The target was NAD-dependent protein deacylase.

Target sequence: MNDHVADRLASTKFLLVITGAGISAESGIPTFRGNEGLWKNYRAEELATPQAFARDPETVWKWYDWRRGIIGKAEPNAGHLAIKELEDLFDNFLLITQNVDGLHGRTGIRNMVEIHGNLWRVRCTQEGTTSMLMDVPLRSVPPKCECGALLRPDVVWFGESIPTLALESAFRVIEQCDTLIVVGTSGVVYPVASFPQTVKNNGGFVIEVNVEPTPISSVADASLYGNSGDILPMLVKWLRQKRQET

Starting nanobody, numbered sequentially rather than by an antibody scheme: QVQLQESGGGLVQAGGSLRVSCAASGRTFPFKVMAWFRQAPGKEREFLAAMLYRLAPVYGDSVRGRFTISRDYAKNSVDLQLDGLRPEDTAVYYCAATDYFSKLLEPGYFDYWGQGTQVTVSS

Here is the predicted structure of the unmutated complex.
């Protein structure tokens, strides 16, 4: 047991957890970026933009239909379950996830911000209304709103703003939390990549959980290298043990 | 009309310091992101640093520890302190800004640009 990490977790009054693609990769979901994420020779950065959707909404939606097929077969893993357990262990808790796959929600976690949206939610491009679309495969491509307009995935594309409400929720917790656990993110997607240093500047304790060192490693007070499905349950065990000692 | 104006460039000897400033006019509230880039002859624009509203500043790898971004609320400006300058730092320094948090800090995600200020570092 790392006594310093366990002591800090046990004294934590407000826990923030941030997750990225690394936790979903352990459930068999590729990052959809780089060579692993190529679909018909497209990179995600070519398809996940408002320009790509405006130019060819059918191709963008076929790409999402393919992703929905993969995600629909996946299950939450021990890392996701451990984060739900952390929610139950702290009076003040928030999860901020960059992931759009909906796996965290399937654990029953309630205090969560999906800061990049959710690919199971759709938004009408004319009315702005949202709804859940769970069909796998999609019944029509592109799917359309009852008003006749195209639907789009309710996700944040490259070049788009993060919704104001999601940001304000995140800012409040960043300013108040005393421990941050950062899981499975490379620290290169903003504004979330700035959250660990911001928490540290406010006097918070930063724990990194990742398979390998990242830019976050230089900010973190502790880095625990390995799969999140191994490390996060271990952190829960350490916390429970430390609380029994007090 | 929203405009960005850089100032403070010039000629400096290697090992020296310089401060460049970016004044925003035509609005009264802050940008969500203000950034500094530079472009040396024959090269692409390189990200240097950014001020992110309510968040810690960000630095490019090549300038981390040598350059410091800061905000001057009295002047309504965002400054970049350039320390430990080397001849390789010779470039036009550009201020950029946007009204939203983009996932990437690349030139294509910034809506407003200044004209640039030349920084020349002699050996």
């Amino acid at each position: 047991m790392n006594d310093h990490v366990a002591d800090r977790l046990a004294s934590t009054k407000f826990l923030l957890v941030i997750t990225g693609a690394g936790i979903s990769a352990e459930s068999g979901i590729p990052t959809f970026r780089g060579n692993e994420g190529l679909w018909k020779n497209y990179r995600a950065e070519e398809l996940a933009t408002p320009q790509a959707f405006a130019r060819d909404p059918e191709t963008v939606w076929k790409w999402y239909d393919w992703r929905r097929g993969i995600i629909g077969k996946a299950e939450p893993n021990a890392g996701h379950l451990a984060i739900k357990e952390l929610e139950d262990l702290f009076d003040n808790f928030l999860l901020i996830t960059q992931n759009v796959d909906g796996l965290h929600g399937r654990t029953g976690i309630r205090n969560m911000v999906e800061i990049h949206g959710n690919l199971w939610r759709v938004r009408c491009t004319q009315e702005g209304t949202t709804s859940m679309l769970m069909d796998v495969p999609l019944r029509s491509v592109p799917p359309k709103c009852e008003c006749g307009a195209l639907l789009r995935p309710d996700v944040v594309w490259f070049g788009e703003s993060i919704p104001t409400l999601a940001l304000e929720s995140a800012f409040r917790v960043i300013e108040q939390c005393d421990t941050l656990i950062v899981v499975g993110t490379s620290g290169v997607v903003y504004p979330v990549a700035s959250f660990p240093q911001t928490v540290k500047n406010n006097g918070g304790f930063v724990i990194e959980v990742n398979v390998e060192p990242t830019p976050i490693s230089s900010v973190a007070d502790a880095s625990l290298y390995g799969n999140s499905g191994d490390i996060l349950p271990m952190l829960v065990k350490w916390l429970r043990q430390k609380r029994q000692e007090t | 009309q929203v405009q960005l104006q850089e100032s403070g460039g010039g000629l400096v000897q290697a090992g020296g310091s310089l401060r460049v400033s970016c004044a925003a006019s035509g609005r009264t509230f802050p940008f969500k992101v203000m950034a500094w880039f530079r472009q040396a002859p024959g090269k692409e624009r390189e990200f240097l640093a950014a001020m992110l509203y309510r968040l810690a500043p960000v630095y490019g790898d090549s300038v981390r520890g040598r350059f410091t971004i800061s905000r001057d609320y009295a002047k309504n400006s965002v400054d970049l302190q350039l320390d430990g300058l080397r001849p390789e730092d010779t470039a036009v320094y550009y201020c950029a800004a946007t009204d939203y948090f983009s996932k990437l800090l690349e030139p294509g995600y910034f809506d407003y640009w200044g004209q640039g200020t030349q920084v020349t570092v002699s050996s």

Every structure and effect described here was predicted, and none was measured.

The first design made the substitution p.Ser102Glu in the binder's CDR3 and was predicted to bind far more weakly than the starting nanobody. Ser102 had only grazed target Gly159, Glu160, Tyr190 and Pro191, and with glutamate there the complex could not be modelled reliably. Since the serine had few contacts to lose, a likely cause was the new negative charge beside target Glu160. The starting nanobody remained the incumbent, the best design so far and the base for further substitution.

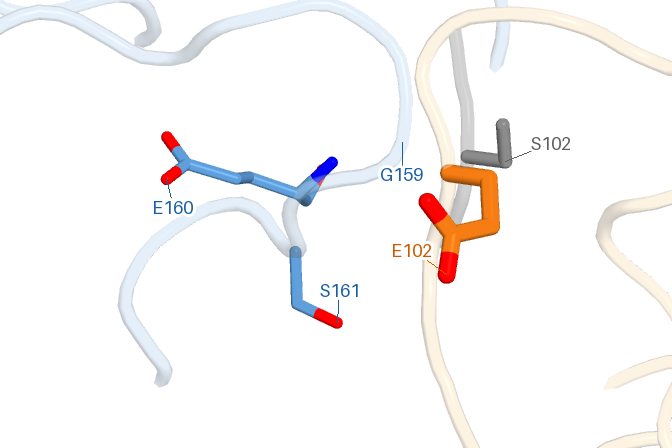
Close-up of p.Ser102Glu, with the old side chain in gray, the new one in orange, and target Gly159, Glu160 and Ser161 in blue. Dashes in these pictures mark polar contacts in a single prediction; the text follows the consensus of the predictions, so the two can differ.

With p.Tyr100Arg, also in CDR3, predicted binding was greatly improved. Tyrosine had rested against target Ser161; arginine kept that contact and added a hydrogen bond to the backbone of target Gly159. Its long side chain, rich in hydrogen-bond donors, probably suited this loop, which offered backbone carbonyls and an acidic residue. Elsewhere, binder Tyr53 gained contact with target Phe171, while binder Leu55 lost contact with target Pro191. This design became the incumbent.

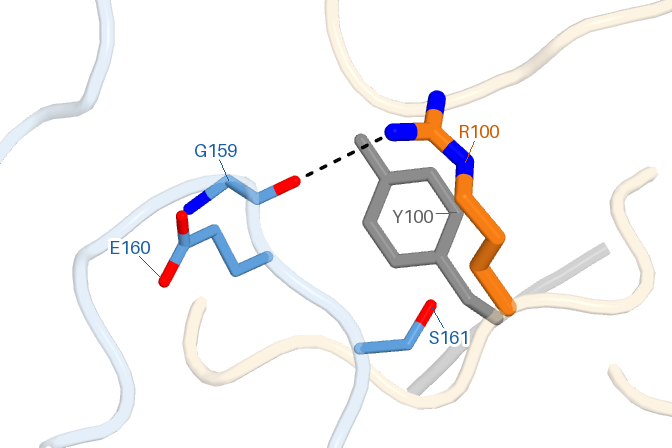
The substitution p.Tyr100Arg beside target Gly159, Glu160 and Ser161.

The neighboring substitution p.Phe101Glu was expected to reduce affinity sharply. Phe101 had nestled against target Leu167, Phe171 and Pro191 while its backbone hydrogen-bonded to that of target Ile162. The variant had no dependable binding pose, plausibly because a carboxylate is costly to strip of water and cannot replace an aromatic ring in a nonpolar patch. Phenylalanine was retained.

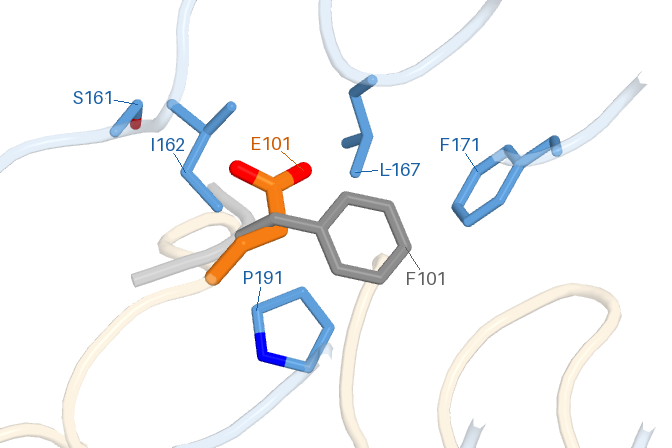
The substitution p.Phe101Glu among target Ser161, Ile162, Leu167, Phe171 and Pro191.

In CDR2, p.Arg54Tyr gave a design expected to be a much weaker binder. Arg54 had formed salt bridges with target Glu168 and Glu175 and lain against Phe171, between them on the helix. The variant could not be placed with confidence, so its contacts were uncertain, but a neutral tyrosine could not have supplied the charge pairing. The incumbent stood.

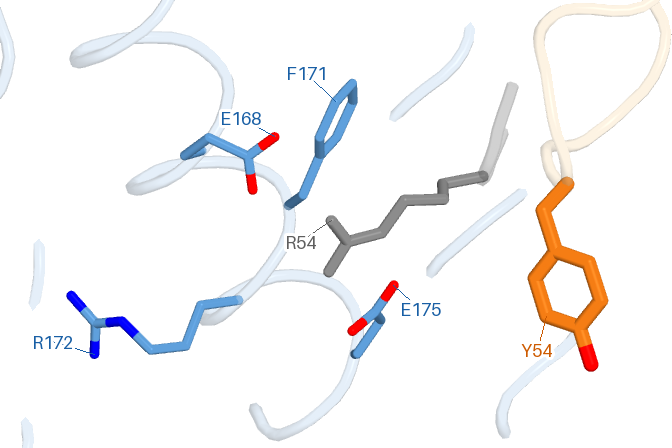
The p.Arg54Tyr variant laid onto the incumbent's pose, with target Glu168, Phe171, Arg172 and Glu175.

After p.Leu104Ile in CDR3, predicted binding was essentially unchanged. Both side chains leaned on target Phe158, which suggested that this hydrophobic contact was indifferent to where the side chain branched. The substitution was not carried forward.

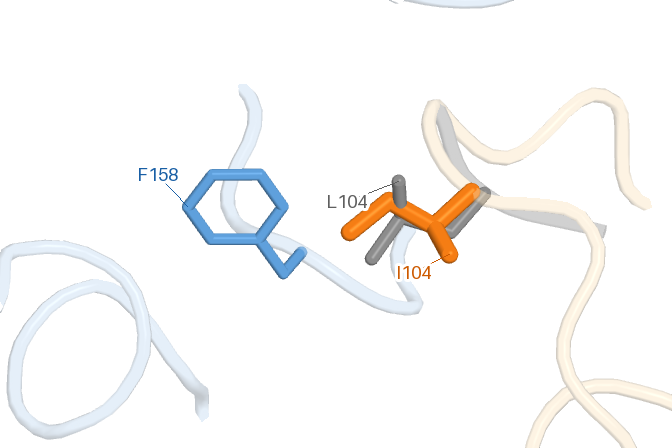
The substitution p.Leu104Ile next to target Phe158.

The design carrying p.Val58Ala in CDR2 was predicted to bind more tightly. Alanine preserved valine's contact with target Tyr190. In addition, binder Leu52 now reached that tyrosine, and the backbone of binder Ala56 gained a hydrogen bond to target Ser194. The smaller side chain may have let CDR2 settle closer to the target. This design became the incumbent, carrying Ala58 alongside Arg100.

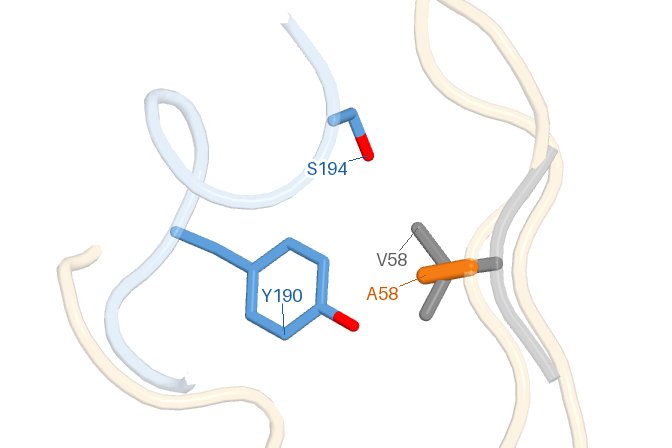
The substitution p.Val58Ala with target Tyr190 and Ser194.

Nearby in CDR2, p.Ala56Phe was predicted to weaken binding severely. Ala56 had sat against target Gln197 and Thr198, with its backbone hydrogen-bonded to target Ser194 and Thr198. No reliable pose emerged for the variant. A main chain lying so close to the target helix probably left too little room for a phenyl ring, and alanine was kept.

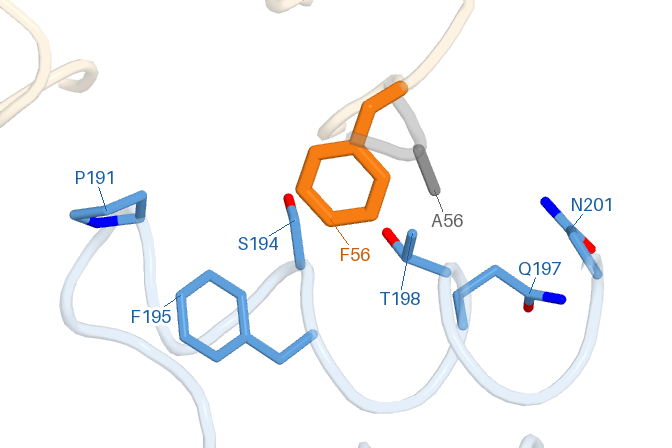
The p.Ala56Phe variant laid onto the incumbent's pose, with target Pro191, Ser194, Phe195, Gln197, Thr198 and Asn201.

The CDR3 substitution p.Leu104Gly was expected to enhance affinity. Position 104 gave up its contact with target Phe158 and took over from binder Lys103 a backbone-to-backbone hydrogen bond with target Tyr190. Lys103 in turn gained contact with target Trp157 and a main-chain hydrogen bond with target Gly159, whose backbone also bonded to binder Ser102. Binder Leu52 and Tyr53 lost their respective contacts with target Tyr190 and Phe171. Glycine's flexibility apparently let CDR3 fit the target's backbone better, outweighing the lost packing. Gly104 joined Ala58 and Arg100 in the new incumbent.

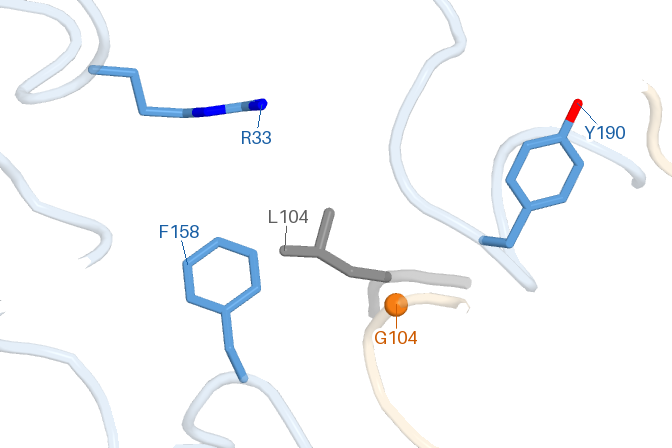
The substitution p.Leu104Gly with target Arg33, Phe158 and Tyr190.

Back in CDR2, p.Ala58Asn left predicted binding greatly reduced. Asparagine still touched target Tyr190 and even added a hydrogen bond to target Ser194, while binder Phe101 lost contact with target Pro191. These changes did not readily explain so large a drop. Together with the valine result, it suggested that position 58 favored a very small side chain, and that a new hydrogen bond need not repay the cost of burying a polar group. Ala58 stayed.

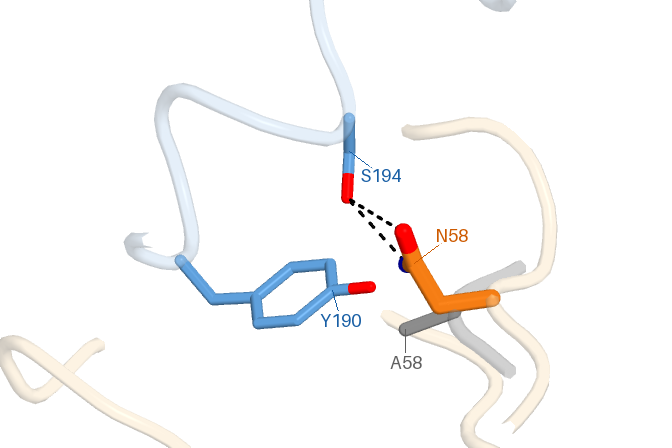
The substitution p.Ala58Asn with target Tyr190 and Ser194.

A design with p.Pro57Gln, also in CDR2, was predicted to bind much more weakly. Pro57 had made only glancing contact with target Ser194, yet the variant could not be positioned reliably. Direct contacts did not account for this. Proline's restricted backbone may have held binder Ala56 and Ala58 in their binding conformation, and it was retained.

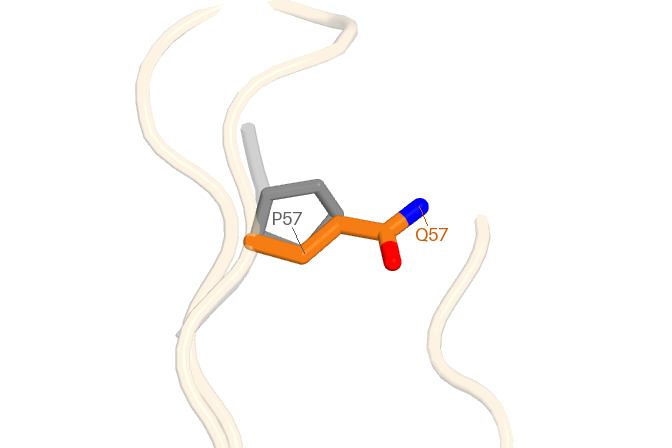
The p.Pro57Gln variant laid onto the incumbent's pose, with no target residue near enough to draw.

The CDR2 substitution p.Arg54Pro was expected to reduce affinity. Proline maintained the contact with target Phe171 but lost the salt bridges to target Glu168 and Glu175, and renewed contact between binder Leu52 and target Tyr190 did not compensate. As with tyrosine, the missing positive charge was the likeliest cause. The incumbent was unchanged.

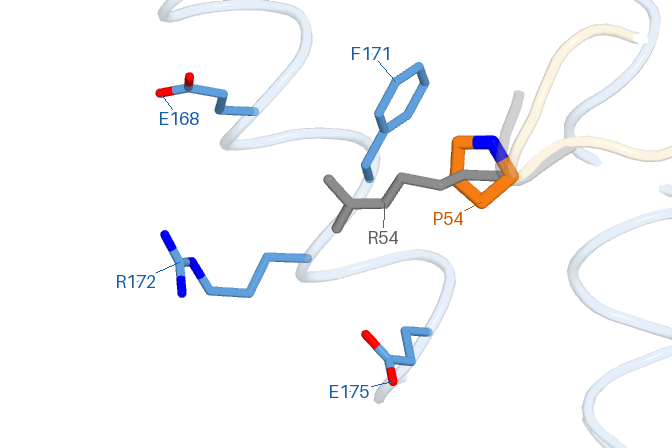
The substitution p.Arg54Pro facing target Glu168, Phe171, Arg172 and Glu175.

With p.Ala56Asn in CDR2, the nanobody was expected to be a weaker binder. Asparagine kept alanine's backbone hydrogen bonds to target Ser194 and Thr198 and its packing against Gln197 and Thr198, and it added a hydrogen bond to target Asn201. The contacts therefore did not explain the result, although limited space would fit both this loss and the larger one with phenylalanine. The substitution was dropped.

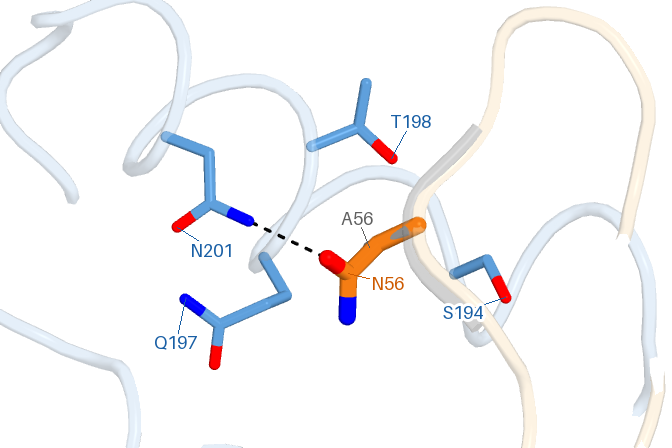
The substitution p.Ala56Asn with target Ser194, Gln197, Thr198 and Asn201.

In CDR3, p.Gly104Lys was predicted to weaken binding substantially. Lysine lay against target Phe158, as leucine had, and the backbone hydrogen bond with target Tyr190 returned to binder Lys103. Lys103 lost contact with target Trp157, and binder Ser102 lost both its packing and its hydrogen bond to target Gly159, although binder Tyr109 gained a bond to that residue's backbone. Restoring a large side chain seemed to undo much of the arrangement that glycine had allowed, and the charge may have added a further cost. Gly104 was kept.

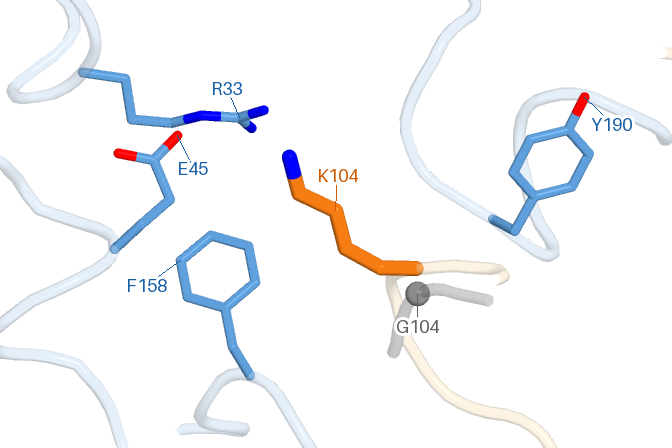
The substitution p.Gly104Lys with target Arg33, Glu45, Phe158 and Tyr190.

The CDR2 substitution p.Tyr59Phe left predicted binding about the same. Either ring only brushed target Tyr190, so the tyrosine hydroxyl appeared to contribute little at this edge of the interface. The incumbent kept Tyr59.

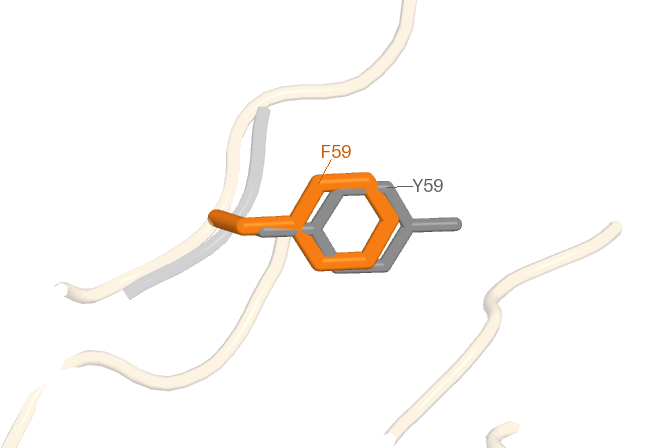
The substitution p.Tyr59Phe, with no target residue near enough to draw.

For p.Ser102Arg in CDR3, predicted binding was effectively unchanged. Arginine preserved serine's contact with target Gly159 and the hydrogen bond to its backbone, and it also reached target Glu160. Elsewhere, binder Leu52 gained contact with target Pro191. Tolerance of so large a residue suggested that glutamate's problem here had been charge rather than size, though glutamate was tested before the other CDR3 changes. The extra contacts brought no clear benefit, and serine stayed.

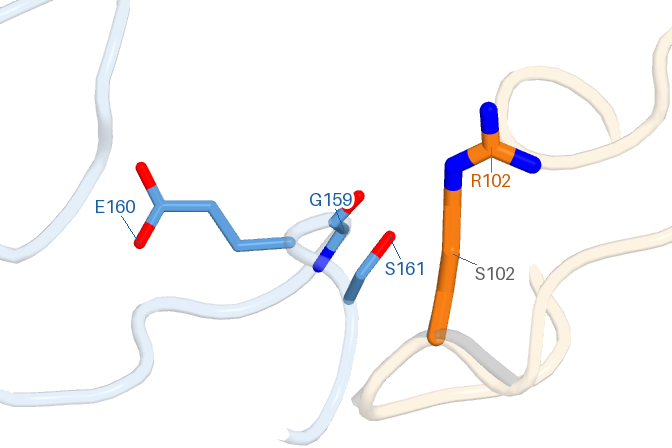
The substitution p.Ser102Arg beside target Gly159, Glu160 and Ser161.

The design with p.Leu55Met in CDR2 was predicted to bind more weakly. Leucine had fitted among target Phe171, Ser194, Phe195 and Thr198. Methionine exchanged the Thr198 contact for one with target Pro191, which binder Phe101 no longer touched. Both side chains are hydrophobic, so the difference probably lay in shape, with branched leucine filling the site better than the longer, more flexible methionine. Leu55 was retained.

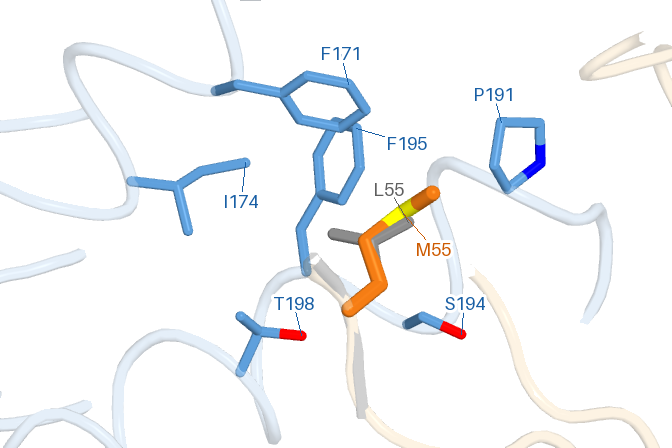
The substitution p.Leu55Met among target Phe171, Ile174, Pro191, Ser194, Phe195 and Thr198.

The CDR2 substitution p.Arg54Tyr, now made on the incumbent containing Ala58 and Gly104, was expected to reduce affinity greatly. This time a pose was obtained, in which tyrosine rested on target Phe171 without arginine's salt bridges to target Glu168 and Glu175. This supported the inference that packing alone could not replace the charge at position 54. The substitution was not adopted.

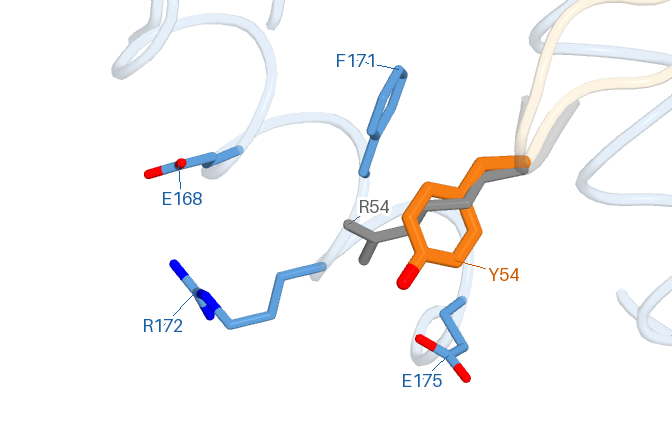
The substitution p.Arg54Tyr facing target Glu168, Phe171, Arg172 and Glu175.

The best design overall combined p.Val58Ala, p.Tyr100Arg and p.Leu104Gly. It was predicted to bind far more tightly than the starting nanobody, and its interface was modelled with confidence.

Final sequence: QVQLQESGGGLVQAGGSLRVSCAASGRTFPFKVMAWFRQAPGKEREFLAAMLYRLAPAYGDSVRGRFTISRDYAKNSVDLQLDGLRPEDTAVYYCAATDRFSKGLEPGYFDYWGQGTQVTVSS

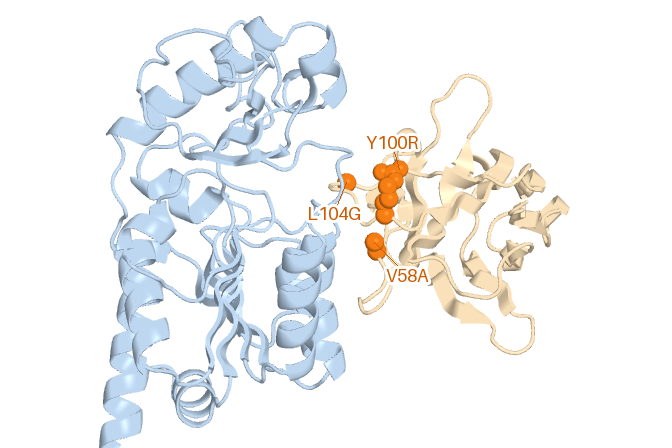
The whole final complex, with the target in pale blue, the binder in pale orange and the side chains that differ from the start as orange spheres.

Against the target's helices, the predictions favored a positive charge beside well-fitted hydrophobic side chains. Binder Arg54 bridged target Glu168 and Glu175, branched Leu55 sat against target Phe171 and Phe195, and aromatic Phe101 covered target Leu167, Phe171 and Pro191. Next to these, they favored a compact stretch of CDR2: Ala56, with its backbone bonded to target Ser194 and Thr198; Pro57, probably for loop shape; and Ala58, against target Tyr190.

Against the target's loops, the predictions favored hydrogen bonds to the backbone. Arginine was preferred to tyrosine at binder position 100, although its bond to target Gly159 was not among the final design's main contacts. Glycine was preferred at 104, where it bonded to target Tyr190, and either serine or arginine served at 102. Binder Lys103 lay among target His116, Val156, Trp157, Phe158 and Val189 and bonded to the backbone of target Val156, Gly159 and Glu160, while binder Leu105 and Tyr109 touched target Tyr190 and Gly159, respectively. These three binder residues were never substituted, so their importance was inferred from contacts alone.

The predictions argued against glutamate at binder position 101 or 102, loss of the charge at 54, methionine at 55, glutamine at 57, lysine at 104 and side chains larger than alanine at 56 or 58. At those last two positions, a small side chain was favored even over one that added a hydrogen bond.